# Substitutions in a minibinder for 3'-phosphatase, 5'-polynucleotide kinase

The target is 3'-phosphatase, 5'-polynucleotide kinase, or possibly one domain of it.

Target sequence: MAKLSGGLNNWYVVPVKHPQRKEQEPYQAECEDIIQALGMTFDEGCAFKALWRNAAARMGNGKPGNTAVYDAEKLVHYANRILAKEKLASELFPDPATNVNTVGSYWHHTNNGKPHFTKEFSFIEIVYKDERDEIYSYNFNQLSEIKWNWVHRYRITY

Starting binder: DDDDDDDRRRRRRRRLREFVRIMNRAQDKMTSLFFSDIPGEKDEALELIDDLIEFLEERKDEFGLIGRIALDYVEEIKDDVEDDDD

Predicted structure:
């Protein structure tokens, strides 16, 4: 039988019985899929796991041995680190367009076309649809070398 | 003359951009490995974290305060990964 992508970690899977969109069939949501799809940072993902795990326990699908206090403590720990990082980044790099924050850069997904770039960047990182474990790096003046129809996601550094 | 100061600022900015690129790649790979349900990938995340700490320790003075903050941050993540239960 096909195992859920979580394998041994059943508490990270939840059936979505009543999706908000009527045309969407009921589906199994997996915590890690959401973390990856949103491009969460490590701290965000760990905070999300703590929230998810605690809620799963209240629904009767909890991780054995886990407690609500443990999940709350983990949530606070990661939330505090997120806040501290964002405060520091805001103080050190107040212009978001020139921010050289070493953590928390966001991946952008493309819809099979070149995005409109309003500001010159230092470099762009590209992951292609057919080479998901490879990251390509291009300078701003190399934009014409990018096969935009094959781009899965990109990330910009200014 | 100010030409030497401008060159120093340009070199520092280039080093910072390279640093950001390496950190972003390492963070993305580490995060993907850590949240994977594939056996063994969490151990790979720890290996990558150790490599990143080694890289940062070799270069921590090159980037000043930002480098030292990055090293502290990655060391805290390592502690969390080692303590975390799925």
């Amino acid at each position: 039988m096909a195992k859920l992508s979580g394998g041994l970690n059943n508490w990270y899977v939840v059936p979505v019985k009543h999706p908000q969109r009527k045309e969407q069939e009921p589906y199994q949501a997996e915590c890690e899929d959401i973390i990856q799809a949103l491009g969460m940072t490590f701290d965000e993902g760990c905070a999300f796991k703590a929230l998810w795990r605690n809620a799963a326990a209240r629904m009767g699908n909890g991780k054995p041995g886990n407690t609500a206090v443990y999940d709350a403590e983990k949530l606070v720990h990661y939330a505090n680190r997120i806040l501290a990082k964002e405060k520091l980044a805001s103080e050190l790099f107040p212009d978001p367009a020139t921010n050289v924050n070493t953590v928390g850069s966001y991946w952008h997904h493309t819809n099979n076309g070149k995005p409109h770039f309003t500001k010159e960047f230092s470099f762009i990182e590209i992951v292609y649809k057919d080479e998901r474990d490879e990251i390509y790096s291009y300078n701003f003046n190399q934009l014409s070398e990018i096969k935009w129809n094959w781009v899965h996601r990109y990330r910009i550094t200014y | 003359d100010d030409d030497d100061d401008d060159d120093r600022r340009r070199r520092r900015r280039r080093r910072l951009r390279e640093f950001v690129r390496i950190m972003n790649r390492a963070q993305d790979k580490m995060t993907s490995l850590f949240f994977s349900d594939i056996p063994g990938e969490k151990d790979e995340a720890l290996e990558l974290i150790d490599d990143l700490i080694e890289f940062l320790e070799e270069r921590k003075d090159e980037f000043g305060l930002i480098g030292r903050i990055a090293l502290d941050y990655v060391e805290e993540i390592k502690d969390d990964v080692e303590d975390d239960d799925d």

All structures and effects on binding here are computed predictions, and none has been tested by experiment.

## F35W/V81F

In the starting design, our initial baseline, binder F35 in helix 1 rests against target I35, G45, C46 and K49, while V81 in helix 3 touches target F42. With F35W/V81F, is predicted binding tightened or loosened?

Greatly loosened, by the look of it. The variant has no reliably modeled placement on the target. Both side chains grow and may crowd a close fit, but their effects cannot be separated.

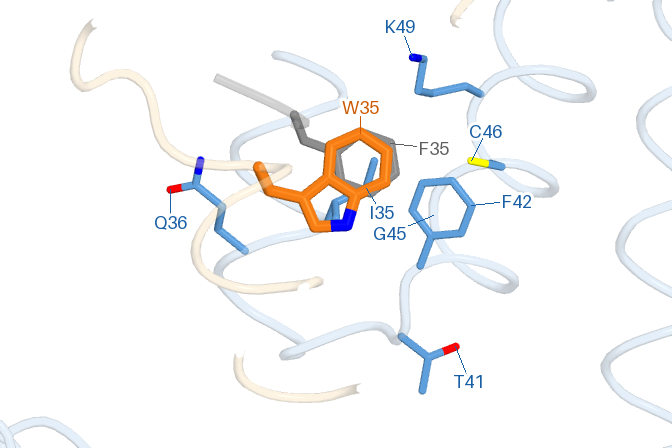
F35W near target I35, G45, C46 and K49, with the old side chain gray, the new one orange and target residues blue. In every panel, a dashed line is a polar contact in that particular model; a bond that most other predictions lack is treated as absent in the text.

## F34M

Binder F34, in helix 1, lies against target F42. Is the F34M variant predicted to be a stronger binder than the baseline?

No, weaker. M34 still reaches F42. Elsewhere, binder V20, T31 and I66 gain contacts, and R25 loses its hydrogen bond to the backbone of target I135. A flexible methionine probably pairs less well with F42 than a flat, rigid ring does.

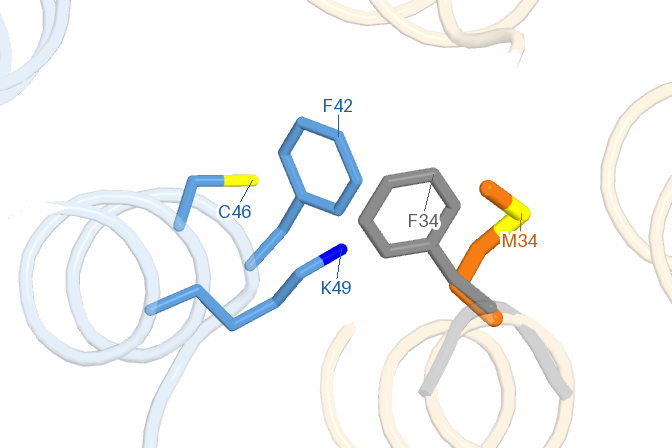
F34M beside target F42, C46 and K49.

## R13L/D80R

Binder R13, in helix 1, has no lasting target contact. D80, in helix 3, nestles against target F42, H77 and Y78, with a hydrogen bond to H77 and a salt bridge to R81. Assume R13L/D80R were introduced. Is binding predicted to drop?

Yes, sharply, and the model finds no dependable binding arrangement. Charge reversal beside target R81 is the likelier cause, since it turns attraction into repulsion, although neither substitution is tried alone.

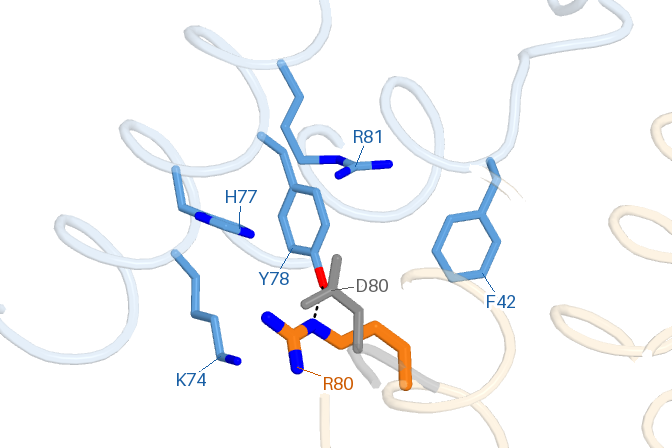
D80R among target F42, K74, H77, Y78 and R81.

## M30W

Binder M30, in helix 1, also leans on target F42. With M30W, is modeled binding tightened or loosened?

Tightened, it appears, and the variant becomes the baseline. W30 only grazes F42, but binder F35 gains contact with target E32 and F42. At the binder's tail, D86 forms a salt bridge with target K63 as D85 loses a hydrogen bond to it. The large ring may help by settling neighboring side chains, since its own contact explains little.

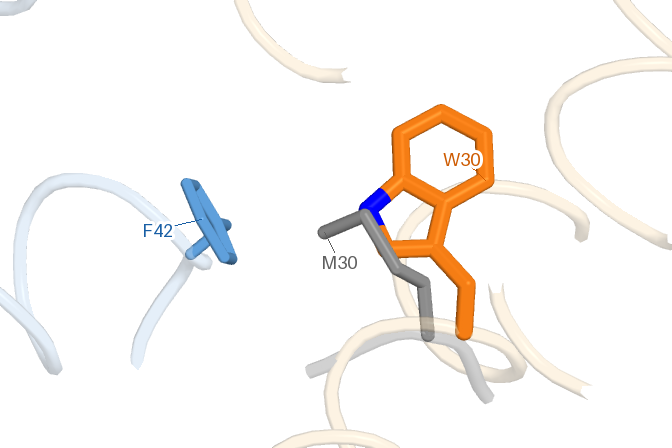
M30W next to target F42.

## Q27R

Binder Q27, in helix 1, just brushes target V103. Is the Q27R variant expected to bind more strongly than the baseline?

No, more weakly. R27 sits near target K85, and repulsion between these positive charges plausibly outweighs two gains: binder V20 meets target N101, and binder D84 forms a salt bridge with target K49.

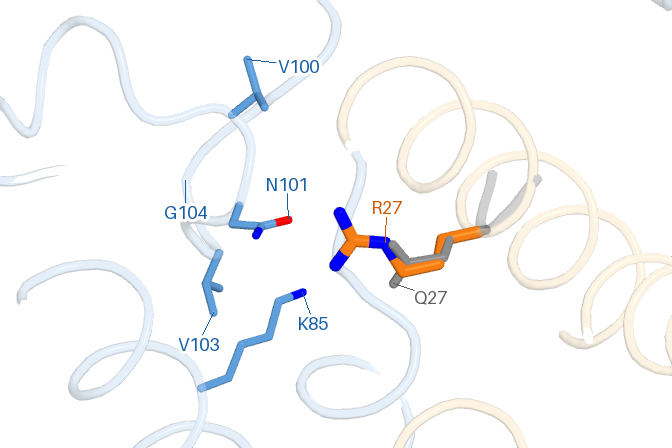
Q27R near target K85, V100, N101 and V103.

## S32R

Binder S32, in helix 1, hydrogen-bonds to target Q36 through both its backbone and its side chain. Assume S32R were introduced. Is binding predicted to drop?

No, it is predicted to rise, so S32R joins M30W in the baseline. R32 retains the backbone bond to Q36 but lies near the positive target R153, while binder D37 approaches the similarly charged target E30. These contacts do not account for the gain, and they show that nearby like charges need not decide an outcome.

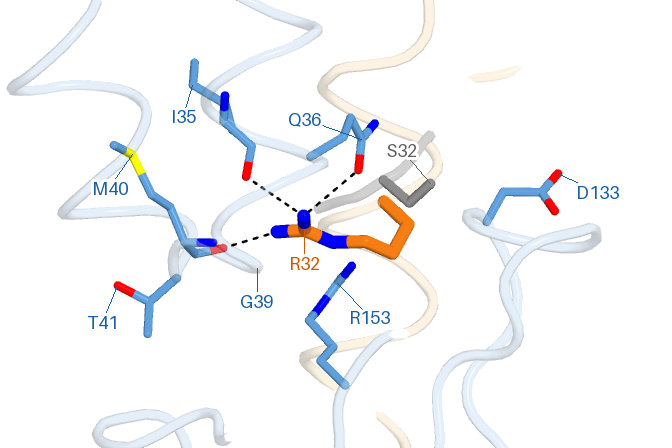
S32R with target I35, Q36, M40 and R153.

## D37N

Binder D37, in the loop after helix 1, sits near the acidic target residues E30 and E32. With D37N, is predicted binding tightened or loosened?

Seemingly neither, and the baseline stands. N37 removes the charge and hydrogen-bonds to target E30 and the backbone of G7. Perhaps water already screens the repulsion here and competes for the new bonds.

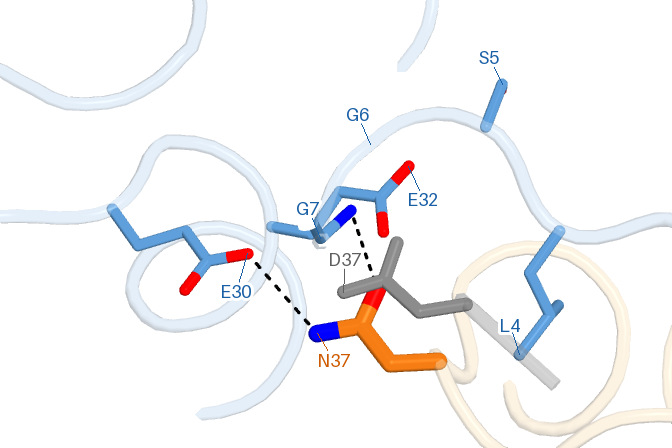
D37N near target G7, E30 and E32.

## T31V

Binder T31, in helix 1, fits against target T41 and F42. Is the T31V variant a stronger binder than the baseline in the prediction?

No, far weaker. V31 still touches F42 but no longer T41. Valine is about the size of threonine, with a methyl replacing the hydroxyl, so that polar group seems to matter. It may suit the nearby target backbone, though the baseline shows no steady hydrogen bond from T31 to confirm this.

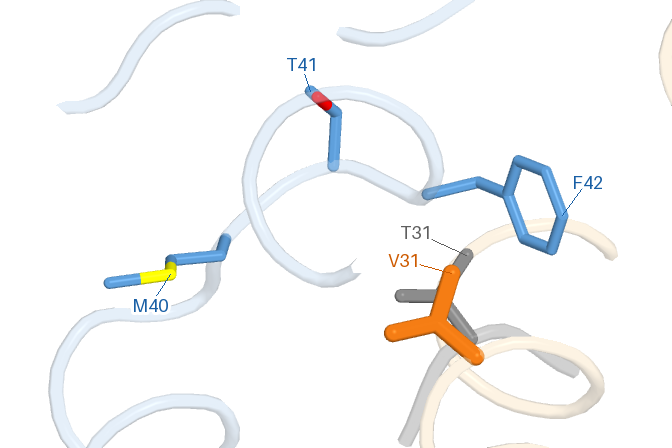
T31V beside target M40, T41 and F42.

## D1H/F34M

Binder D1, at the amino terminus, makes no persistent target contact, and F34 lies against target F42. Assume D1H/F34M were introduced. Is binding predicted to drop?

Yes, it is predicted to drop. H1 stays clear of the target, M34 keeps touching F42, and binder T31 gains a hydrogen bond to the F42 backbone. Because F34M alone also set the starting design back, the missing ring is the likely cause.

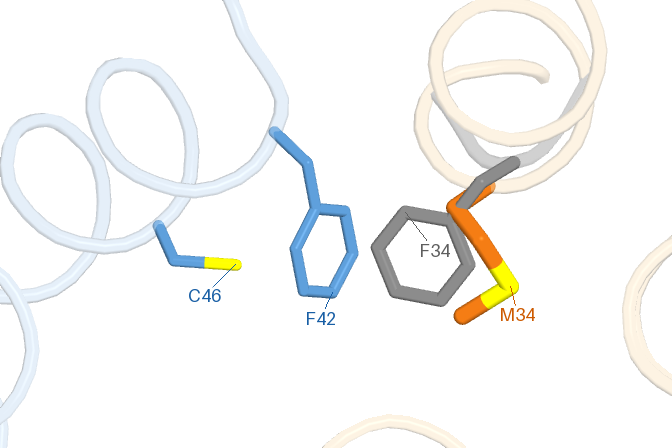
F34M alongside target F42 and C46.

## F34M/D85E

Binder F34 contacts target F42. In the binder's tail, D85 forms a salt bridge and a backbone hydrogen bond with target K63, and hydrogen-bonds to target Y70. With F34M/D85E, is computed binding tightened or loosened?

Loosened, by the look of it. M34 remains against F42, but the longer E85 holds none of the aspartate's contacts. Binder Q27 and T31 gain hydrogen bonds to target K85 and the F42 backbone, respectively, while binder D28 parts from target I135. F34M may be enough to explain the decline, leaving the cost of D85E uncertain.

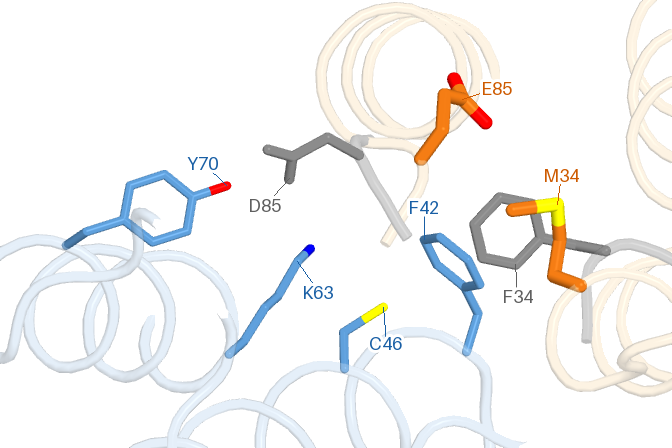
D85E and F34M with target F42, C46, K63 and Y70.

## R21M/R25V

In helix 1, binder R21 rests against target F123, and R25 skims target E125, I135 and S137. Is the R21M/R25V variant predicted to bind more strongly than the baseline?

Yes, more strongly, and both substitutions are carried forward. Neither new side chain holds a target contact. Instead, binder L16 meets target L92, and binder R17 trades its hydrogen bond with target S122 for contact with F93. Removing the long, charged side chains may let the helix settle onto this hydrophobic patch, but the credit belongs to the pair.

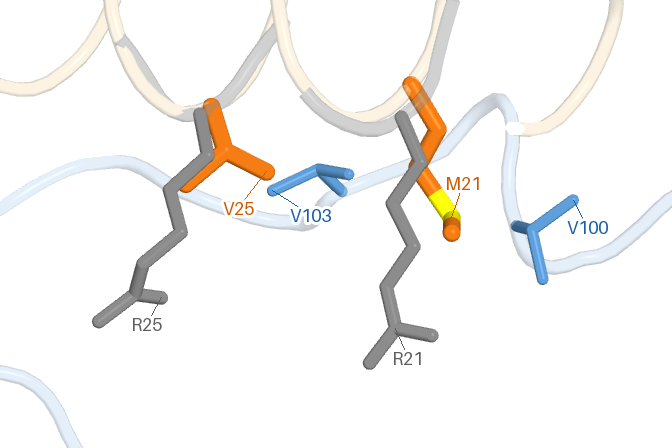
R21M and R25V near target V100 and V103, with the old binder overlaid on the new pose.

## L16Q/L33F

In helix 1, binder L16 lies against target L92 and F93, whereas L33 has no regular target partner. Assume L16Q/L33F were introduced. Is binding predicted to drop?

Yes, steeply. Neither new residue engages the target, and the binder changes position: its R17 leaves F93 and its I69 meets target L88. A polar glutamine probably suits the hydrophobic patch poorly, though L33F could contribute too.

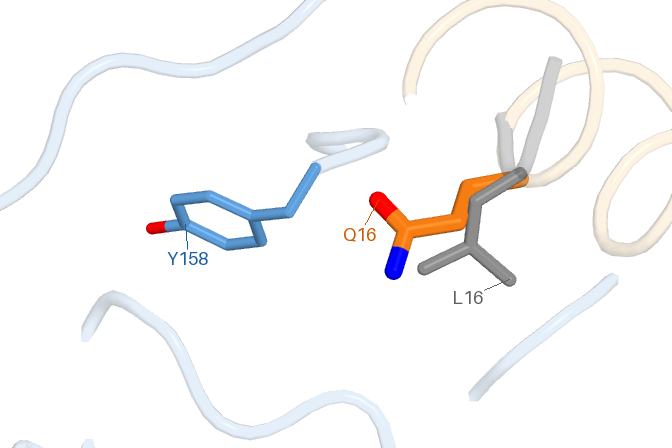
L16Q and target Y158, with the old binder overlaid on the new pose.

## I38K

Binder I38, in the loop after helix 1, has no sustained contact with the target. With I38K, is modeled binding tightened or loosened?

Apparently neither, so the baseline is unchanged. K38 finds no partner either, and binder V20 loses touch with target F93. The loop seems to have room for a flexible, positive side chain but little use for it.

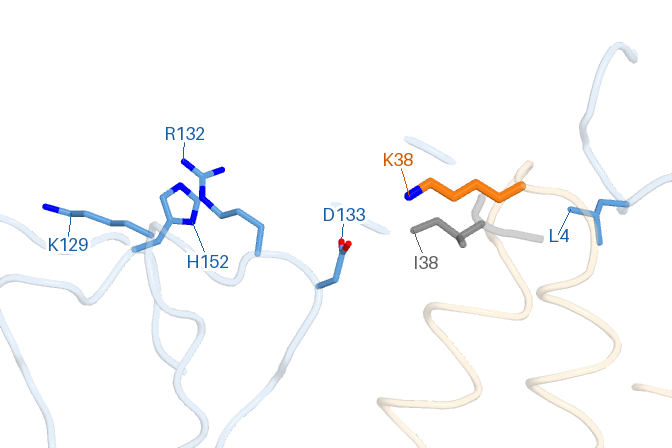
I38K near target L4, K129, R132, D133 and H152.

## L16Y

Binder L16 sits against both L92 and F93 of the target. Is the L16Y variant expected to be a stronger binder than the baseline?

No, much weaker. Y16 touches only F93, and the binder moves. Its R17 and V20 lose F93 and its T31 loses target F42, although its F35 gains target C46. Together with the glutamine variant, this suggests that the patch suits a compact, nonpolar side chain, and that a bulky ring here disturbs contacts far along the helix.

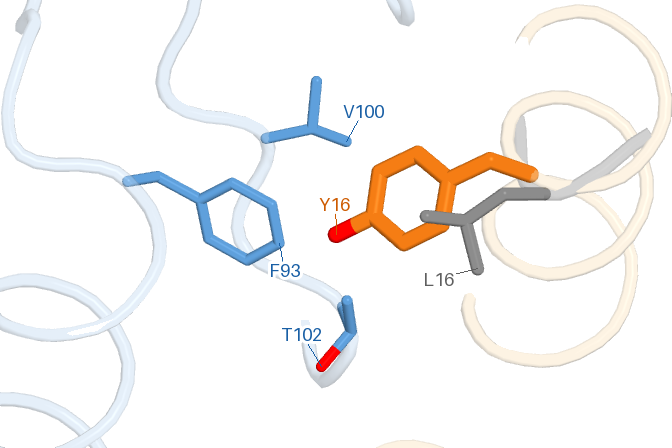
L16Y near target F93, V100 and T102, with the old binder overlaid on the new pose.

## I38D

Binder I38 remains without a stable target partner in the baseline. Assume I38D were introduced. Is binding predicted to drop?

Yes, it is predicted to fall. D38 makes no lasting contact, but the binder repositions, its D28 loses a salt bridge with target R155, and its D37 moves away from target E30. Since lysine is tolerated, a second negative charge beside D37 may be what unsettles the loop.

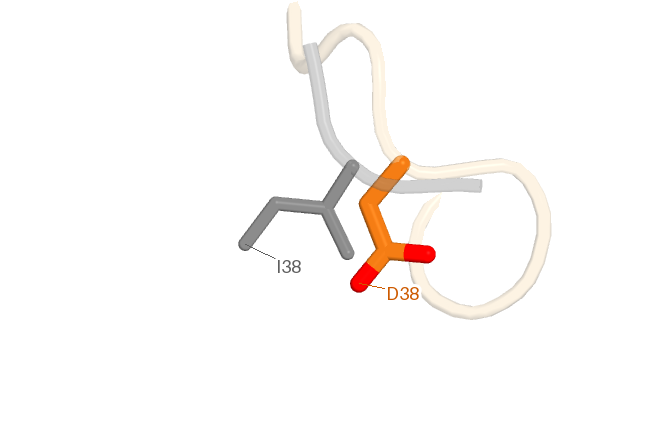
I38D, with no target residue close enough to draw and the old binder overlaid on the new pose.

## What this target wants from a binder

The best design carries R21M/R25V/M30W/S32R. It is predicted to bind far better than the starting design, with a confidently modeled interface.

Final binder: DDDDDDDRRRRRRRRLREFVMIMNVAQDKWTRLFFSDIPGEKDEALELIDDLIEFLEERKDEFGLIGRIALDYVEEIKDDVEDDDD

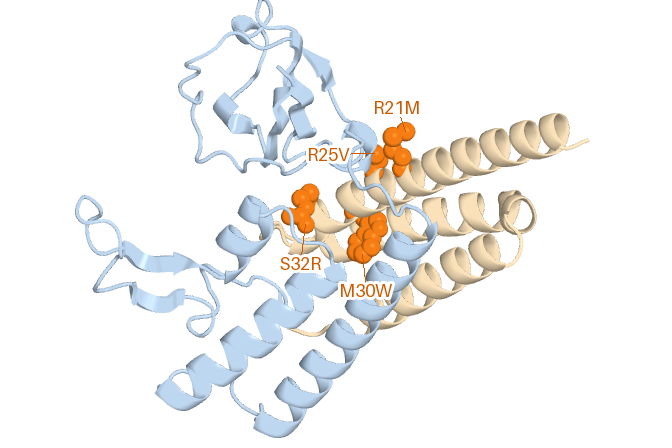
The whole final complex, with the target pale blue, the binder pale orange and side chains that differ from the start as orange spheres.

The predictions favor a largely hydrophobic cradle around target F42, built from binder W30, T31, F34, F35, I77 and V81. They prefer tryptophan to methionine at 30, phenylalanine to methionine at 34, and threonine to valine at 31. A second patch, target L92 and F93, meets binder L16, R17, V20 and I66. It favors leucine at 16 and is better engaged with the uncharged M21/V25 pair.

Charged and polar groups complete the modeled interface. Binder E76 and D80 form salt bridges with target R81, which binder Y73 also touches, and binder D28 pairs with target R155. Arginine is favored over serine at binder position 32, and in the final model it hydrogen-bonds to target Q36 and the backbones of I35 and M40.

On the binder, the predictions argue against enlarging 35 and 81 together, arginine at 27 and probably at 80, tyrosine and probably glutamine at 16, and aspartate at 38. Asparagine at 37 and lysine at 38 appear tolerated, without a predicted benefit.